Biochemist: The target is an antitoxin VbhA family protein from Frischella: MTYGKHKISVQEREKRKHDIEQALAIISLEGQYPGINVISTYDDYINGELTWEECSALIPLAAIKDLRIQHHAS

The starting minibinder is: SERGKDVLKILENIIEWIDILISGLKEEIDEAEKKGDDEDEVKELKEMLEELEERFERIKKRVEKYKKRVEKEQ

The two are predicted to dock like this:
Amino acid sequence: MTYGKHKISVQEREKRKHDIEQALAIISLEGQYPGINVISTYDDYINGELTWEECSALIPLAAIKDLRIQHHAS
Amino acid sequence: SERGKDVLKILENIIEWIDILISGLKEEIDEAEKKGDDEDEVKELKEMLEELEERFERIKKRVEKYKKRVEKEQ
Repeated sequence: MTYGKHKISVQEREKRKHDIEQALAIISLEGQYPGINVISTYDDYINGELTWEECSALIPLAAIKDLRIQHHAS
Repeated sequence: SERGKDVLKILENIIEWIDILISGLKEEIDEAEKKGDDEDEVKELKEMLEELEERFERIKKRVEKYKKRVEKEQ
């Protein structure tokens, strides 16, 4: 079974998921958590819709969107 | 290990987007002050910035420790 437009393997998807989760767990030790737009962008990378290069380029924009959402809600 | 290097790459990307968040929040505060926006809103933004800057310093230290572990395992 393959995932997303780049048709990545189950093994690659699970590797991407594990690596993202481990990175986010490390950051969470300091109280930093991704918002919905950052989470969605990482999900697209995990599921093969984005290459790493595409994901890493989109994350800053997603983070800015999340900051504006967080500010409005507080 | 090879997994440690992949996680480190993600962590370094996270550092980049937090830095961008800080820059963006500073710009938002500057614009709000110039427009004469609500003082309570500006104060809230400044509190968010202070918290984010403090957290960012701790995150940078934690990522550097992780990087040293990855390099030692290599």

Structural biologist: Every structure and outcome here is computed rather than measured in an experiment.

Biochemist: What does R3T/D6N/V7I do to the binder?

Structural biologist: It is predicted to be neutral. N6 trades a salt bridge with target K15 for a hydrogen bond to target D19, removing a like-charge pairing, so the effects may cancel. T3 only grazes target H18, and I7 keeps valine's partners.

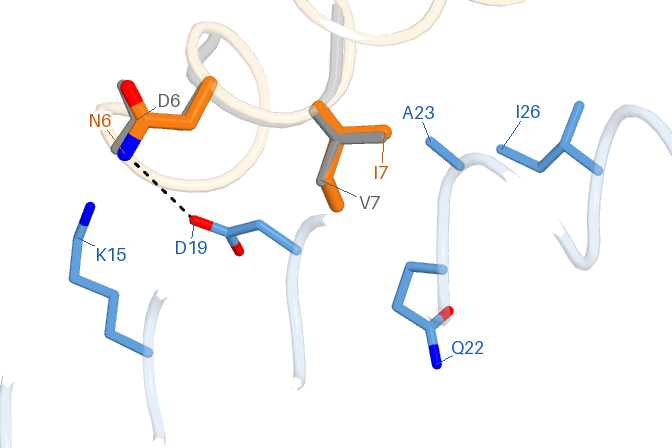
V7I and D6N near target K15, D19, Q22 and A23, with old side chains gray, new ones orange and target residues blue. Each close-up shows one of several predicted models, with close polar atoms joined by dashes; a bond that most other predictions lack is treated as absent in the text.

Biochemist: And R3H/I10F/I20V?

Structural biologist: The predicted effect is negative. Binder F10 reaches target Y45 but leaves A23, H3 loses target H18, and V20 still meets target P60 and I64. The ring may fit poorly, but no mutation is isolated.

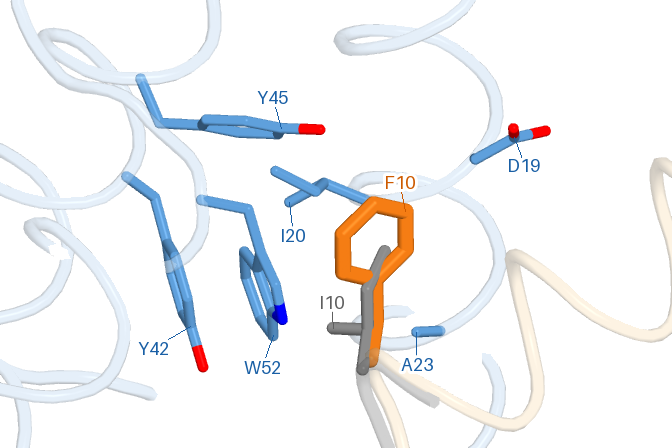
I10F among target D19, I20, A23, Y45 and W52.

Biochemist: What about E16Q?

Structural biologist: This candidate comes out neutral. Neither side chain touches the target consistently, so the charge probably matters little.

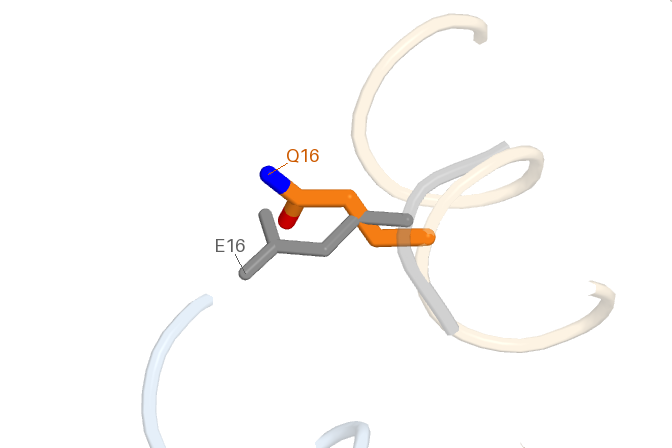
E16Q, with no target residue close enough to draw.

Biochemist: How does N13T fare?

Structural biologist: It is predicted to be strongly deleterious. Binder N13 lies against target W52 and S56 and hydrogen-bonds to the S56 backbone. Here threonine keeps only W52, and losing the polar anchor at this position probably explains the cost.

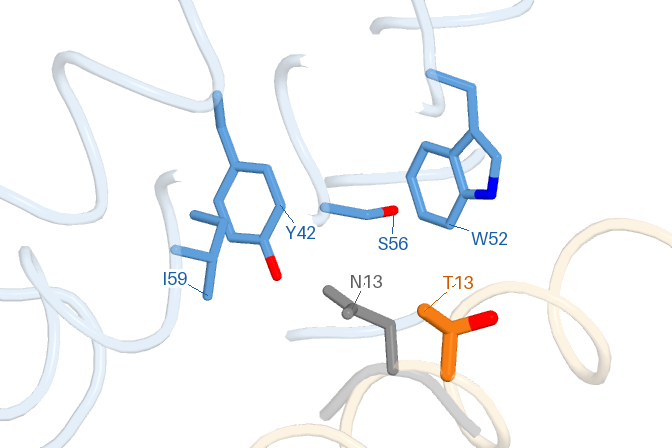
N13T beside target Y42, W52, S56 and I59.

Biochemist: And K9E/I20L/R62K?

Structural biologist: The predicted effect is neutral, although the binder shifts. E9 and L20 lose steady contact, and K62 exchanges the salt bridge with target E30 for a hydrogen bond to the target's S28 backbone. New packing of binder M48 against target L67 and R68 may compensate.

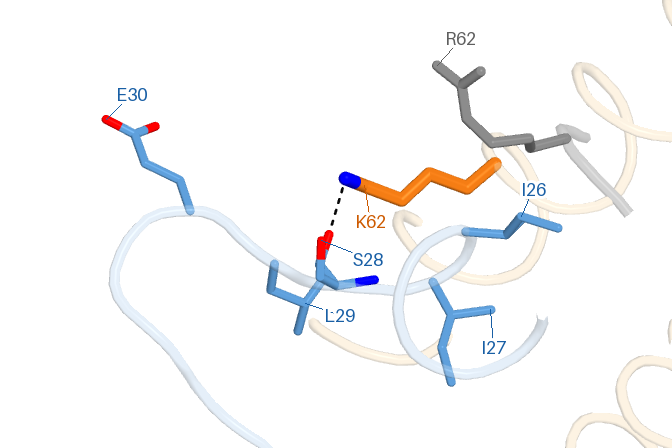
R62K near target I26, S28, L29 and E30.

Biochemist: What does I14L do?

Structural biologist: It makes no appreciable predicted difference. Leucine keeps target I27 and adds A23, L24 and Y42. The contacts don't explain why that brings no gain.

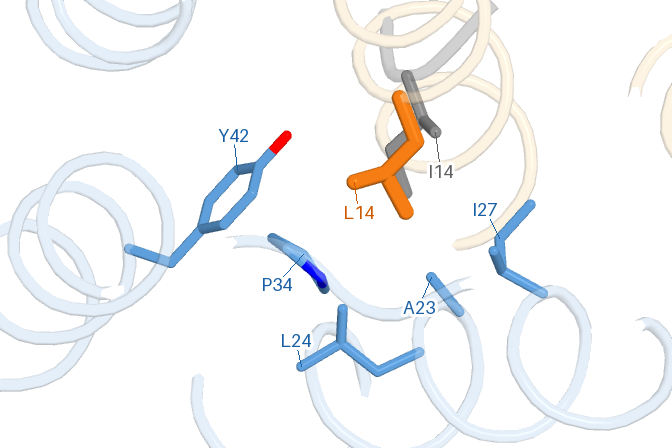
I14L among target A23, L24, I27, P34 and Y42.

Biochemist: And L21Q?

Structural biologist: The predicted effect is positive, making this the best design so far. Binder L21 rests against target A63, I64 and L67, whereas glutamine stays on A63 and hydrogen-bonds to its backbone. This spot seems to suit a side chain that can make polar contacts. Q21 is carried forward.

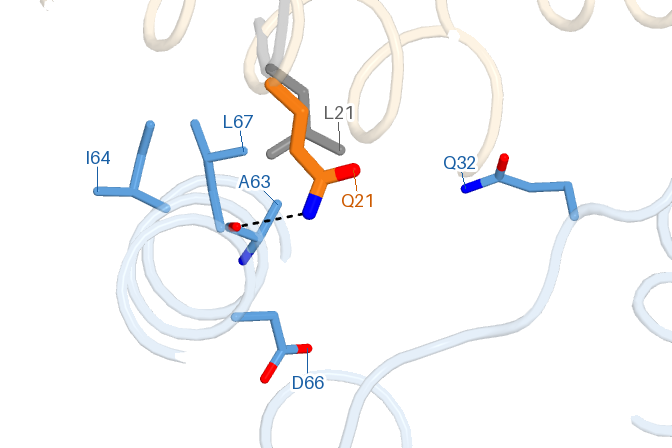
L21Q near target Q32, A63, I64 and L67.

Biochemist: What happens with D6T/L45I/R55S?

Structural biologist: The predicted effect is strongly negative. T6 loses the salt bridge to target K15, while I45 still touches target H71. S55 keeps a hydrogen bond to target Q32 but cannot reach E30 or G31. Removing a long, positive side chain beside that glutamate plausibly contributes.

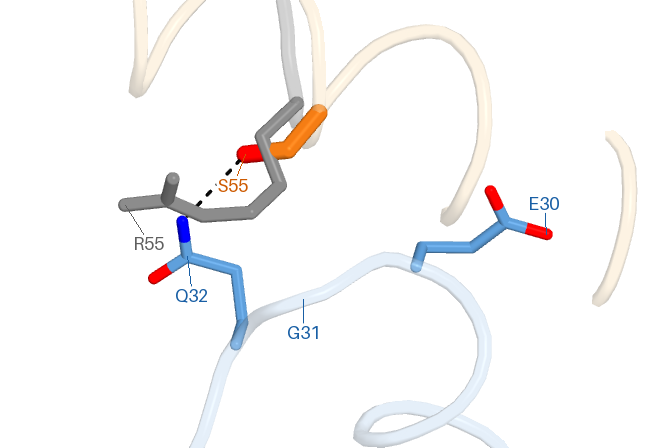
R55S beside target E30, G31 and Q32.

Biochemist: And L11Y/L25D/E28P?

Structural biologist: That candidate is predicted to be deleterious. Y11 retains target A23 and I26, and D25 remains peripheral. P28 loses glutamate's hydrogen bond and packing with target H71. Proline may also distort the binder's first helix, though the blame cannot be apportioned.

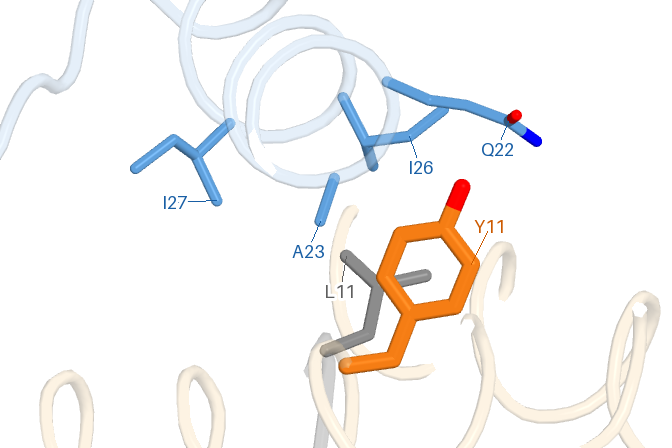
L11Y near target Q22, A23, I26 and I27.

Biochemist: What about V7I alone?

Structural biologist: The prediction is neutral. Both side chains sit against target D19, Q22 and A23, so the extra carbon apparently adds little.

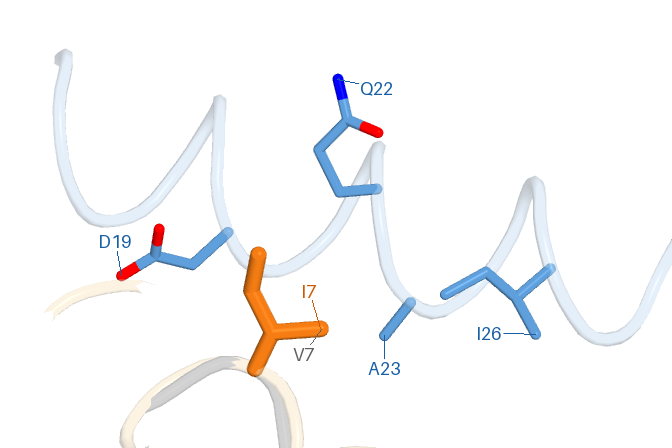
V7I beside target D19, Q22, A23 and I26.

Biochemist: How does L11F/R55K/R58N fare?

Structural biologist: It is predicted to be strongly deleterious. F11 keeps leucine's partners. On the second helix, K55 touches only target Q32, without the hydrogen bond, and N58 replaces the salt bridge to target E30 with a hydrogen bond. The lost arginine contacts are the likeliest cause.

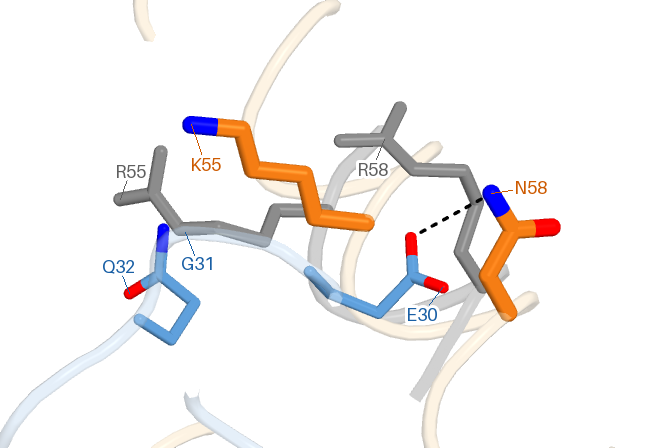
R55K and R58N near target E30, G31 and Q32.

Biochemist: And R55Q?

Structural biologist: Its predicted effect is negative. Glutamine preserves the hydrogen bond to target Q32 but gives up E30 and G31. This single mutation suggests that arginine's reach or charge matters beyond that bond.

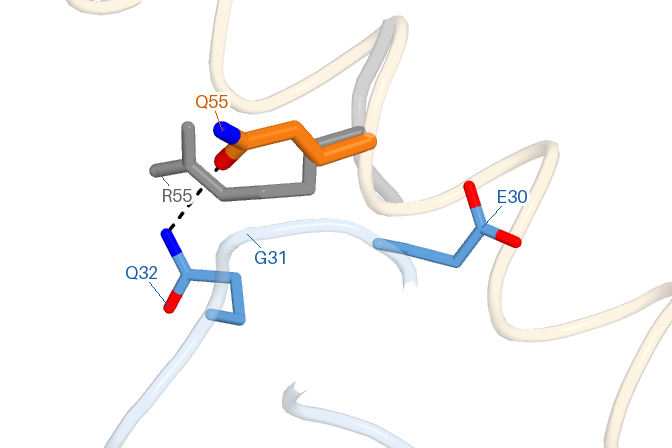
R55Q beside target E30, G31 and Q32.

Biochemist: What does Q21I/L25K/L52F do?

Structural biologist: Together they are predicted to be deleterious. I21 cannot make glutamine's hydrogen bond to the target's A63 backbone and hardly meets the surface. K25 only brushes target L67, while F52 gains packing against target Q32. That fits a polar preference at binder position 21 without proving it.

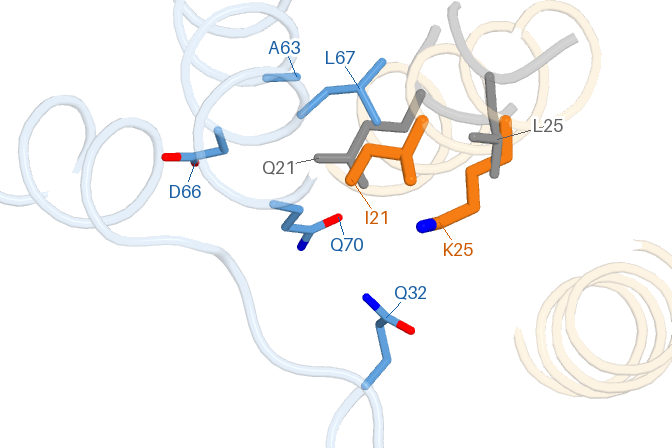
Q21I and L25K near target Q32, A63, L67 and Q70.

Biochemist: And N13T/I14L/W17V?

Structural biologist: This candidate is predicted to be beneficial and becomes the best design so far, with all three mutations carried forward. Binder W17 spreads across target I27, Y33, P34, V38, I59 and A63, while valine keeps just V38 and A63. L14 adds target L24, P34 and Y42. T13 hydrogen-bonds to target Y42 and lies against W52, S56 and I59.

On the starting design, N13T alone is strongly negative and I14L neutral. Removing the bulky tryptophan may let both settle against the target, but Q21 is also present now, and no single mutation earns the credit.

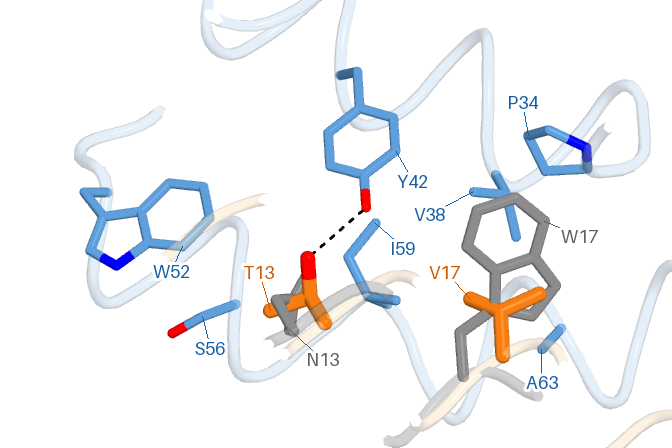
W17V and N13T among target V38, Y42, W52, S56 and A63.

Biochemist: What about Q21E/E28Q/R62K?

Structural biologist: The predicted effect is neutral. Binder Q21 now hydrogen-bonds to target Q32, and glutamate does likewise. Q28 stays against target H71, and K62 keeps the salt bridge to target E30 while leaving L29. Preserving the polar contacts probably explains the tolerance.

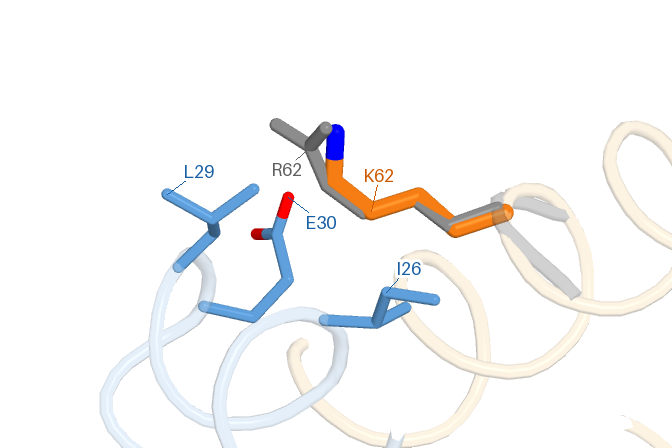
R62K near target I26, L29 and E30.

Biochemist: And E2Q?

Structural biologist: It is predicted to be neutral. Neither residue, at the start of the first helix, makes lasting contact with the target.

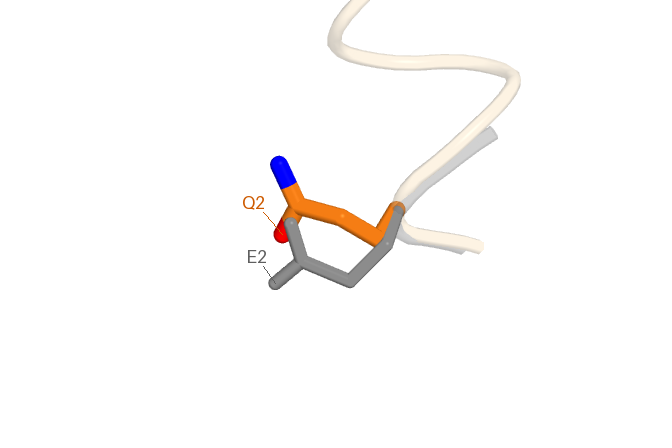
E2Q, with no target residue near enough to show.

Biochemist: How does G24S fare?

Structural biologist: The prediction is essentially unchanged. Either residue only skims target L67. Nearby, binder Q21 switches its hydrogen bond from target Q32 to the A63 backbone, apparently an even trade.

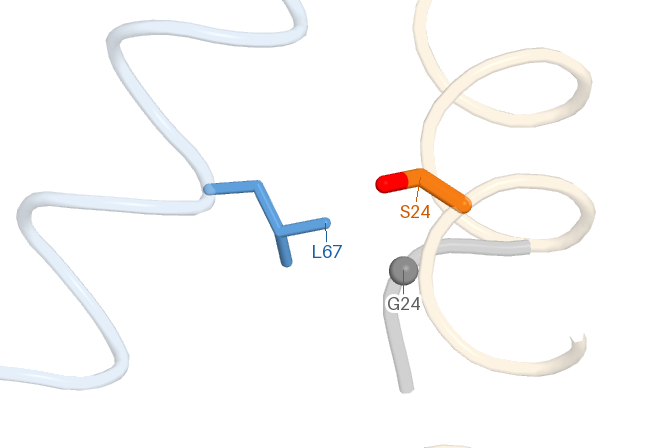
G24S beside target L67.

Biochemist: And E28Q alone?

Structural biologist: Its predicted effect is neutral. Glutamine rests against target H71 as glutamate does, so the charge seems dispensable.

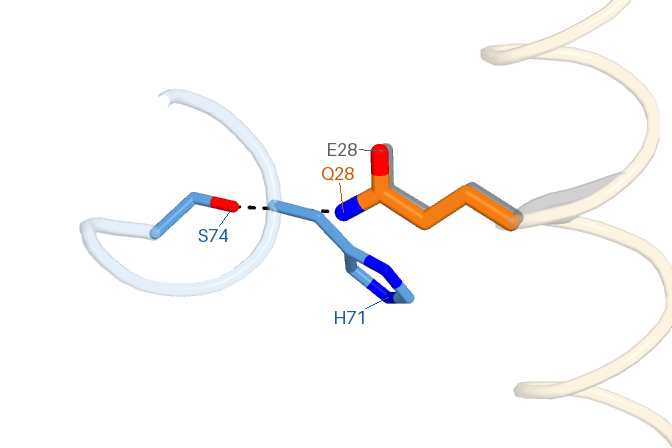
E28Q near target H71 and S74.

Biochemist: Which design is best overall?

Structural biologist: The one carrying N13T/I14L/W17V/L21Q, which is predicted to improve on the start and has a confidently modelled interface: SERGKDVLKILETLIEVIDIQISGLKEEIDEAEKKGDDEDEVKELKEMLEELEERFERIKKRVEKYKKRVEKEQ

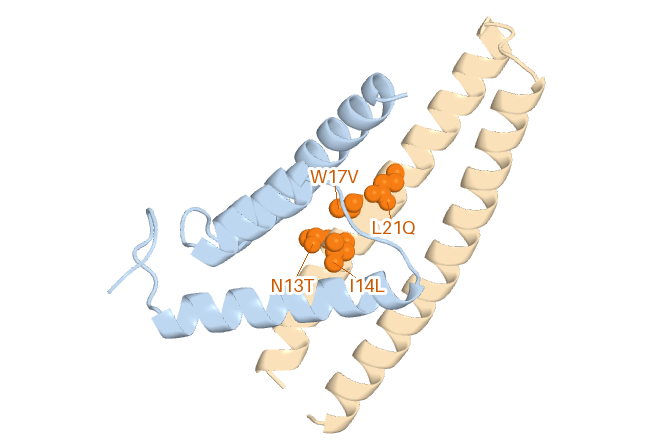
The final complex, with the target pale blue, the binder pale orange and side chains that differ from the start as orange spheres.

Biochemist: What does this target want from a binder?

Structural biologist: The predictions favor an aliphatic face on the first helix. Binder V7, I10, L11 and L14 cover the target around A23, while binder V17 and I20 meet the patch around target A63. Threonine at 13, bonding to target Y42, is favored in company with leucine at 14 and valine at 17. Position 21 appears to want a polar side chain that reaches target Q32 or the A63 backbone.

On the second helix, they favor arginine at 55 beside target Q32, and probably at 58 against target E30. Position 62 accepts arginine or lysine, and binder I59 and Y66 cover target I27 and I26.

They argue against shortening binder R55 or introducing T13 on its own. Aromatics at 10 or 11, isoleucine at 21 and proline at 28 are suspect, though each appears only alongside other mutations.